Scientist: A tyrosine on a helix of the target, an ORF6N domain-containing protein, meets all three loops of this nanobody.

Target: MDLKDKIFTIRGKQVMLDSDLAKLYEVKAIKLREQVKRNKERFPSDFMFQLTENEINFMVSQFAIPSKQQFGGYLPYVFTEQGGHNL

Starting nanobody: EVQLVESGGGLVQAGGSLRLSCAASGSTSTILERRWYRQAPGKQRELVASIYGAGVTIYVDSVKGRFTISRDNAENTLYLQMNSLKPEDTAVYYCWDFYLGEGLFEYWGQGTQVTVSS

Co-folded model of the target and the binder:
């Protein structure tokens, strides 16, 4: 698997979807998000953030994700470089 | 608490090989990712290789084809096989673990020196 296909640029930062990082870690994405939210003061404010509708629409238009429907109607979160894919 | 101890560093001639080990001891939370970093004199610490919980590996371009990251989960040990060593590989090598438990926890080893002579 080439991880470059899972890394994209949002807000000037290289990011990975929480679902993709969770697969790499073999954990549920919600567990990762919960731990970051509980410990926000220990992480940079741009360590994890939720995508906007426009950002998701753009990613779908660029074939970065197949559709918004894979998220069950939620706006997904992304993790920045410090979120475990230090490139 | 988790403690990481690196070993296997040393002095080696260019073209030679070394195998680094990183033994982890202490609490056994879910391992998300394990990495090797290195820091050469006067330079910033840089990623060398990663292995994710799912077994996917990543290497920086400068070591691809020469270095192999691996693990023995039964022994809680991370390895870095370094072949075809070059003087520019000279650095202190650190292991790094990232765990999920009642929080997200990272741990660093103390480092092991690798010196590659020309």

Colleague: That is Tyr25, numbering each chain sequentially, without an antibody scheme. Every structure and outcome here is a computer prediction, not a measurement.

Scientist: What about valine in place of the binder's Ile31, arginine for Gly53 and glutamine for Glu106? Ile31 grazes target Tyr25, Gly53 hydrogen-bonds backbone to backbone with target Leu24, and Glu106 has no stable partner.

Colleague: This mutant is predicted to strengthen binding and becomes the working design. Arg53 keeps that bond, adds hydrogen bonds and packing with target Tyr25 and Glu26, and pairs with Glu26's negative charge. It probably contributes most, since the other changed residues make no lasting contact.

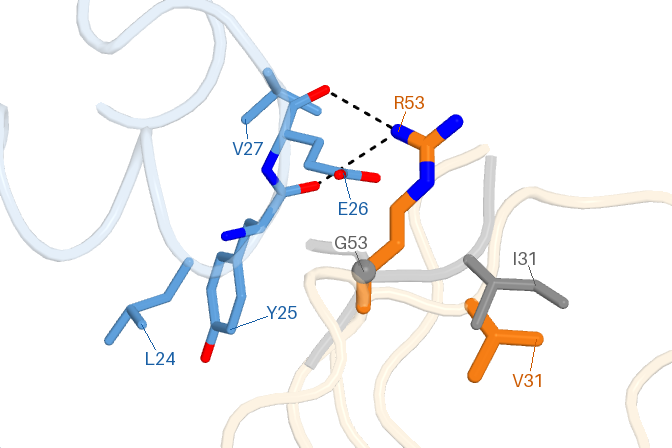
Arginine for Gly53 and valine for Ile31 near target Tyr25 and Glu26, with old side chains gray, new ones orange and the target blue. Only one of the repeated predictions is pictured each time, with dashes for its possible hydrogen bonds; the text counts only contacts that most of the models share.

Scientist: And tyrosine in place of Glu33, tryptophan for Arg53 and lysine for Ala54? Glu33 hydrogen-bonds to target Tyr25, while Ala54 bonds to target Leu24's backbone and lies against Glu26.

Colleague: Far inferior by the score, with no reliable pose. Bulkier residues may crowd this snug patch.

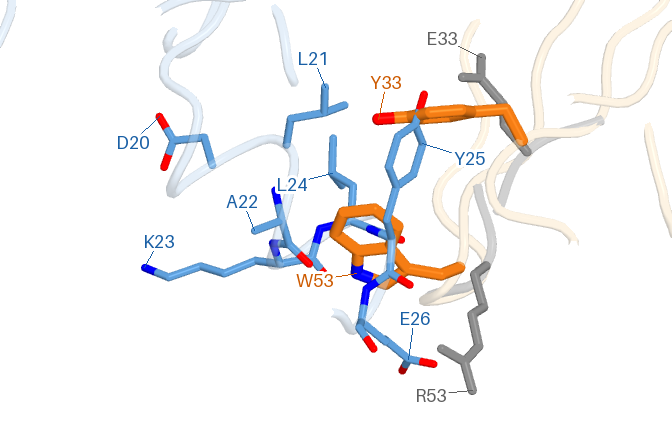
Tryptophan for Arg53 and tyrosine for Glu33 near target Tyr25, overlaid on the earlier pose.

Scientist: Suppose glycine replaces Ala54, isoleucine Val56 and phenylalanine Leu100? Val56 touches target Leu3 and Leu24; Leu100 touches target Lys31 and Gln35.

Colleague: Predicted binding weakens. The larger residues keep the same partners, but Gly54 loses alanine's packing, and Arg53 loses its backbone bond to Leu24 and its salt bridge. Glycine may loosen CDR2.

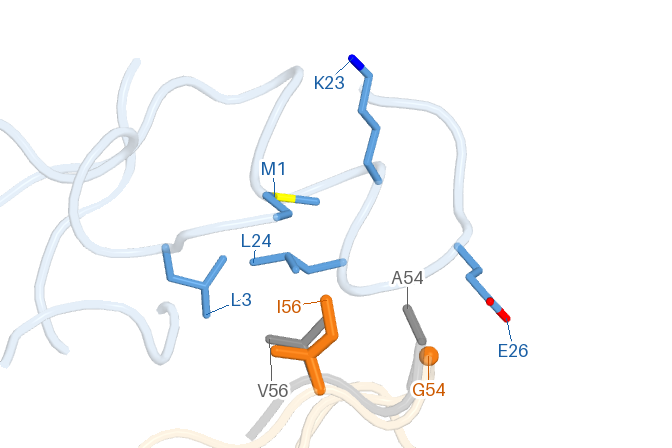
Isoleucine for Val56 and glycine for Ala54 near target Leu3 and Leu24.

Scientist: How about leucine in place of Ile58, isoleucine for Phe98 and arginine for Tyr99? Ile58 rests on target Leu3, Phe98 on Tyr25, and Tyr99 on nothing consistently.

Colleague: Superior by the score, so this becomes the working design. Leu58 reaches target Ile7 as well as Leu3, plausibly covering more hydrophobic surface. Ile98 only brushes Tyr25, Arg99 has no partner and Arg53's salt bridge goes, so those contacts seem dispensable.

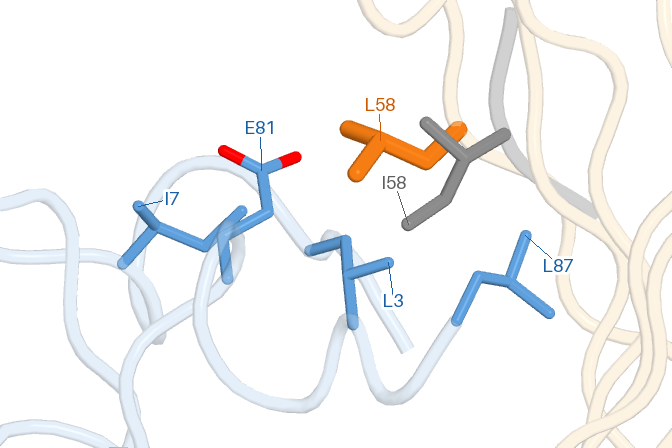
Leucine for Ile58 near target Leu3 and Ile7.

Scientist: Serine in place of the binder's Leu32, with isoleucine for both Glu33 and Gly103? The first two contact target Tyr25; Gly103 skims target Gln35.

Colleague: That is predicted to weaken binding sharply, and no convincing pose emerges. Tyr25 may need both a greasy neighbour for its ring and a partner for its hydroxyl.

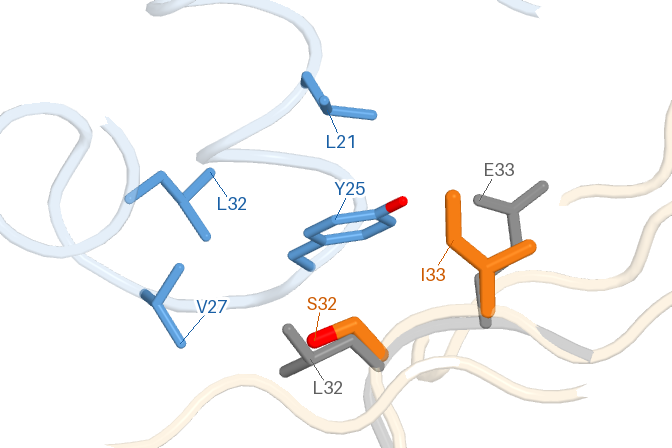
Serine for Leu32 and isoleucine for Glu33 near target Tyr25, overlaid on the earlier pose.

Scientist: What of lysine for Leu32, leucine for Val56 and serine for Leu104? Leu104 nestles against target Gln35 and Phe43, its backbone bonding to Gln35 and Arg42.

Colleague: It is far inferior by the score. The binder shifts, Lys32 bonds to the target backbone around His85, and Leu56 adds target Met1. However, Glu33 leaves Tyr25 and Ser104 abandons leucine's contacts, losses that apparently outweigh the gains.

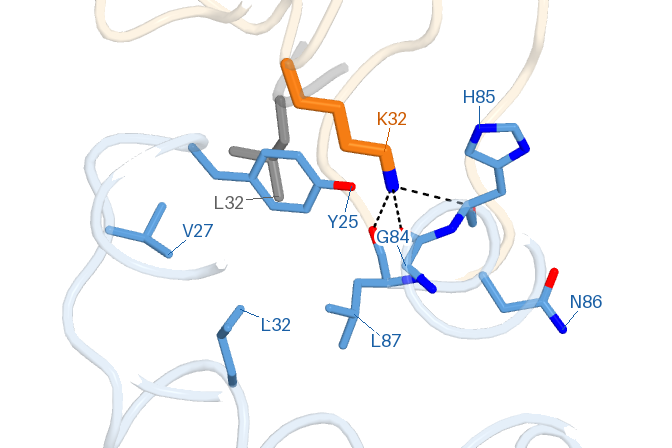
Lysine for Leu32 near target Tyr25 and His85.

Scientist: And lysine for Leu32 with proline in place of both Glu102 and Phe105? Glu102 grazes target Gln35, and Phe105 leans on target Arg42.

Colleague: Predicted binding weakens greatly. Lys32 still touches Tyr25, but neither proline engages the target, and Leu100 leaves target Lys31. Rigid prolines may distort CDR3.

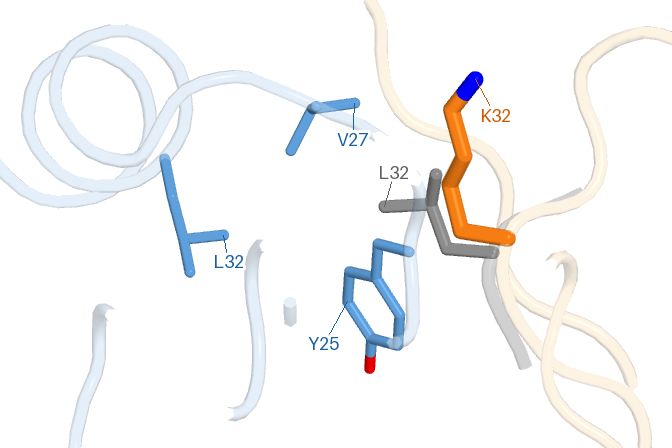
Lysine for Leu32 near target Tyr25 and Val27.

Scientist: Serine in place of Tyr52, leucine for Ile98 and glycine for Phe105? Tyr52 spans target Leu3, Leu24 and Tyr25.

Colleague: By the score it is much inferior, without a trustworthy pose. Removing two aromatic rings probably leaves gaps at the interface.

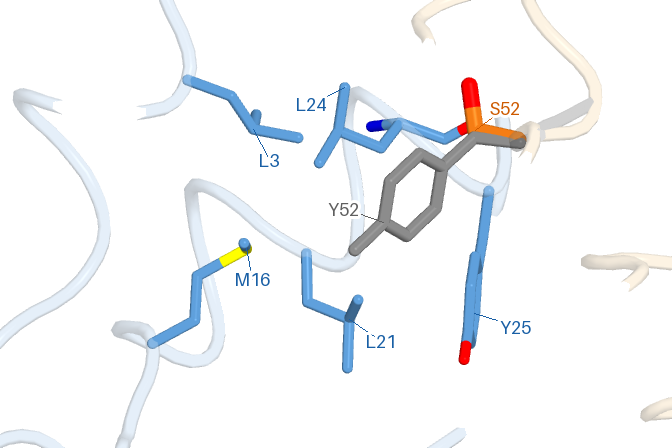
Serine for Tyr52 near target Leu3, Leu24 and Tyr25, overlaid on the earlier pose.

Scientist: What if asparagine replaces Arg35, lysine Arg53 and glutamate Phe105? The binder's Arg35 hydrogen-bonds to target Glu81's backbone.

Colleague: The prediction is weaker binding. Lys53 still lies against Tyr25 and Glu26, but trades the bonds to their backbone for one to Leu24. Asn35, perhaps too short, loses Glu81, and Glu105 fails to engage Arg42 despite its opposite charge.

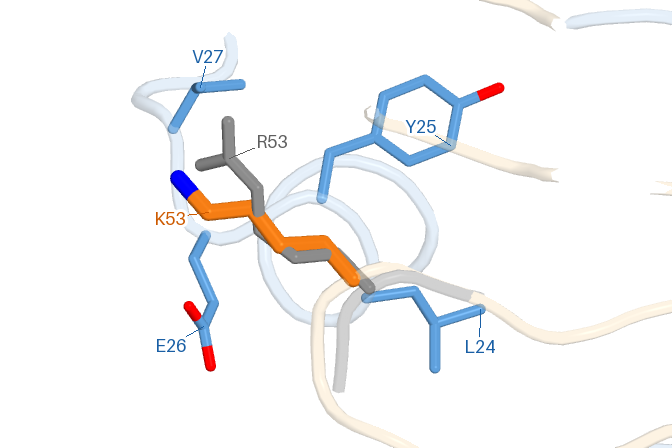
Lysine for Arg53 near target Tyr25 and Glu26.

Scientist: Methionine in place of Val56, proline for Glu102 and histidine for Leu104, our contact with target Phe43?

Colleague: Inferior by the score. Met56 adds target Met1, Pro102 has no partner, and His104 bonds to Arg42 but gives up Gln35 and Phe43. That spot seems to prefer a hydrophobic side chain.

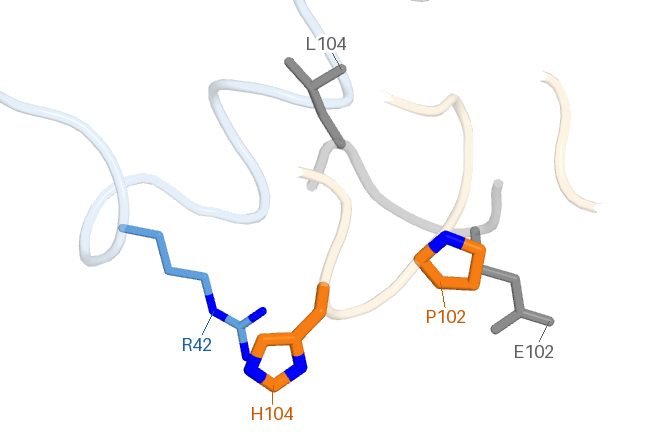
Histidine for Leu104 and proline for Glu102 near target Arg42, with the old binder overlaid on the new pose.

Scientist: How do tyrosine for Leu58, leucine for Phe105 and phenylalanine for Gln106 fare? Gln106 now hydrogen-bonds to target Gly84's backbone.

Colleague: They are predicted to weaken binding. Tyr58 misses Ile7, Leu105 hardly reaches Arg42, and Phe106 swaps the hydrogen bond for contact with target Phe43, seemingly too little compensation.

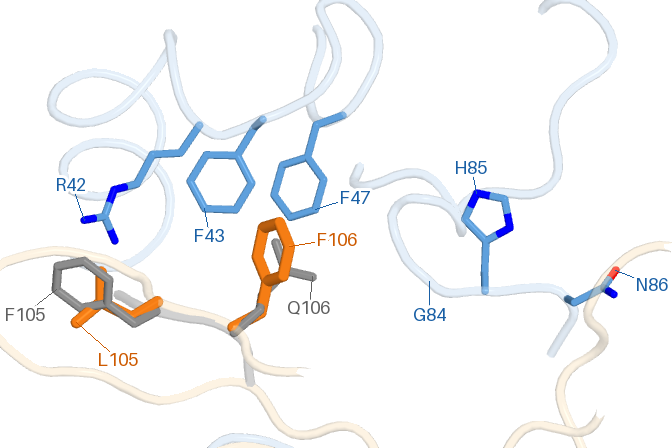
Phenylalanine for Gln106 and leucine for Phe105 near target Arg42, Phe43 and Gly84.

Scientist: Consider glycine in place of Glu33, asparagine for Ala54 and phenylalanine for Leu100, which contact target Tyr25, Leu24 and Lys31 respectively.

Colleague: The mutant is far inferior by the score, and the pose moves. Asn54 and Phe100 retain their partners, so suspicion falls on Gly33, which has no side chain to bond with Tyr25.

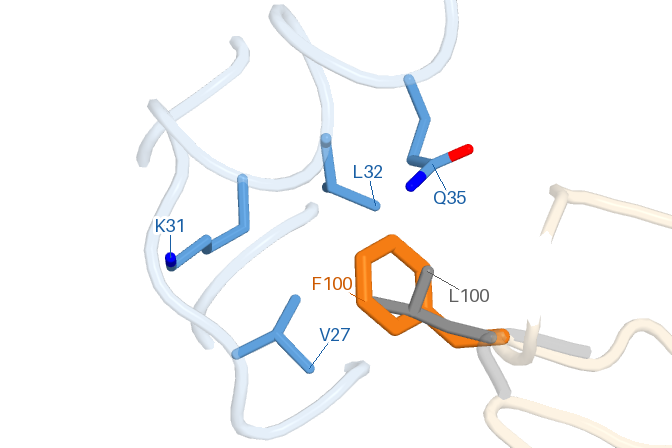
Phenylalanine for Leu100 near target Lys31 and Gln35.

Scientist: Leucine in place of Tyr52, with histidine for Ala54 and Gln106? The first two share target Leu24; the third holds Gly84.

Colleague: Expected binding weakens steeply, and no dependable pose forms. Leucine may lack the ring's breadth, or histidine may crowd alanine's niche.

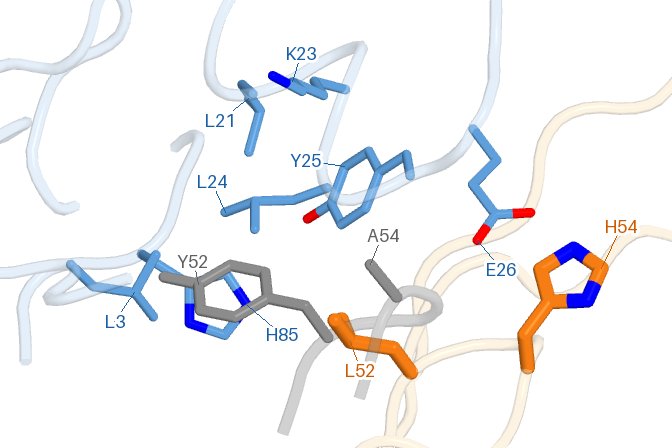
Leucine for Tyr52 and histidine for Ala54 near target Leu24 and Tyr25.

Scientist: And serine for Glu33, proline for Arg35 and tyrosine for Gly103, whose partners are target Tyr25, Glu81 and, faintly, Gln35?

Colleague: Much inferior by the score. The hydrogen bonds to Tyr25 and Glu81 vanish, Tyr103 still only skims Gln35, and Phe105 leaves Arg42. Serine is probably too short, and proline may disturb the fold.

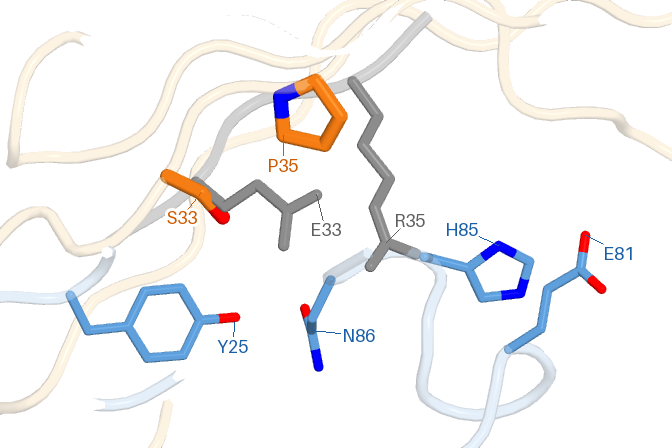
Serine for Glu33 and proline for Arg35 near target Tyr25 and Glu81.

Scientist: What about serine for Ala54, beside target Leu24, and isoleucine for both Glu33 and Leu58, beside Tyr25 and Ile7?

Colleague: Binding is predicted to weaken severely, with the pose unresolved. The changes at 54 and 58 are chemically mild, which points toward isoleucine's inability to bond with Tyr25's hydroxyl.

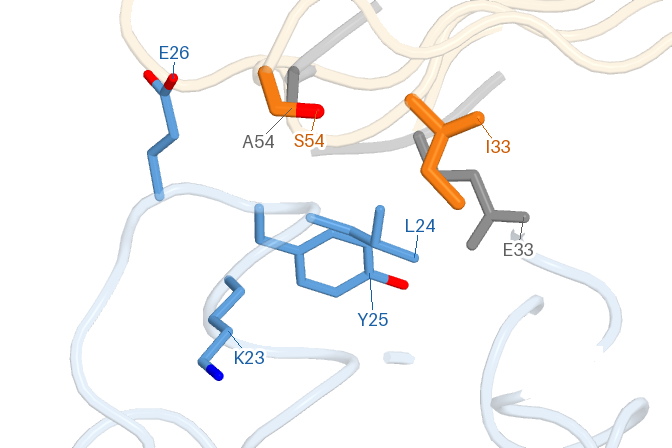
Serine for Ala54 and isoleucine for Glu33 near target Leu24 and Tyr25, in an uncertain pose.

Scientist: Aspartate in place of Leu32 and Glu33, both on target Tyr25, and tyrosine for Arg35, on Glu81?

Colleague: The score makes it far inferior, and placement is uncertain. Adjacent acids may be costly to bury against the ring.

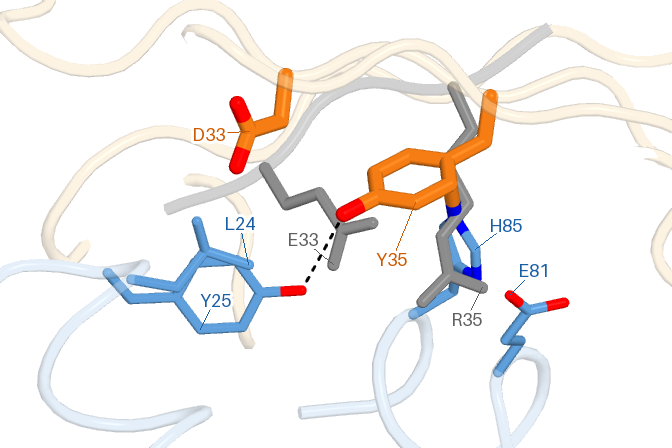
Tyrosine for Arg35 and aspartate for Glu33 near target Tyr25 and Glu81.

Scientist: And aspartate for Glu33, with glutamate for Leu58 and Phe105, which cover target Ile7 and Arg42?

Colleague: That too is predicted to weaken binding greatly, leaving no credible pose. Aspartate may fall short of Tyr25, while Glu58 would bring charge to a hydrophobic patch.

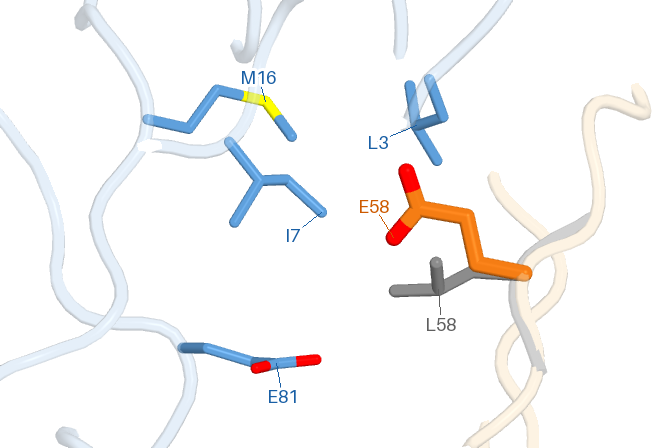
Glutamate for Leu58 near target Leu3 and Ile7, overlaid on the earlier pose.

Scientist: Which design stands best overall?

Colleague: The working design carrying Val31, Arg53, Leu58, Ile98, Arg99 and Gln106. It is far superior to the start by the score, though its predicted interface is only moderately certain.

Final nanobody: EVQLVESGGGLVQAGGSLRLSCAASGSTSTVLERRWYRQAPGKQRELVASIYRAGVTLYVDSVKGRFTISRDNAENTLYLQMNSLKPEDTAVYYCWDIRLGEGLFQYWGQGTQVTVSS

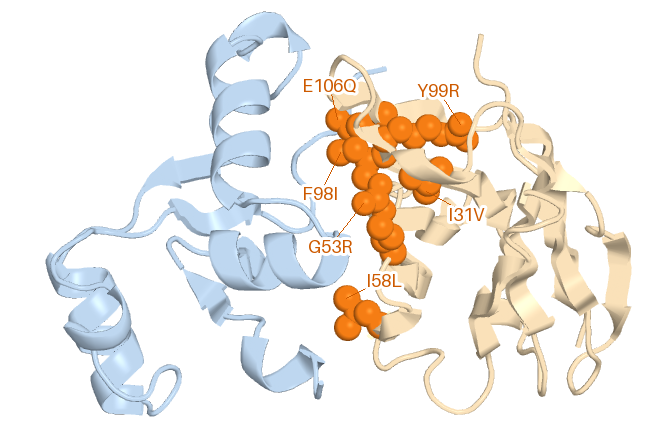
The final complex, with target pale blue, binder pale orange and changed side chains as orange spheres.

Scientist: So what does this target want?

Colleague: Changes always come in groups, so individual roles are inferred. Around target Tyr25, the predictions favor the binder's Leu32 and Tyr52 for packing and Glu33 for hydrogen bonding. Every mutant altering any of these fares far worse.

Along target Leu24 to Glu26, they favor a long, hydrogen-bonding Arg53 beside a small Ala54. Hydrophobic Val56 and Leu58 cover the target's Leu3 and Ile7 patch. In CDR3, Leu100, Leu104 and Phe105 suit the surface from target Lys31 to Phe43, while binder Arg35 and Gln106 bond to the target backbone at Glu81 and Gly84.

They disfavor shortening Glu33, removing the rings at 52 or 105, putting prolines in CDR3, and placing polar or charged side chains where these leucines pack.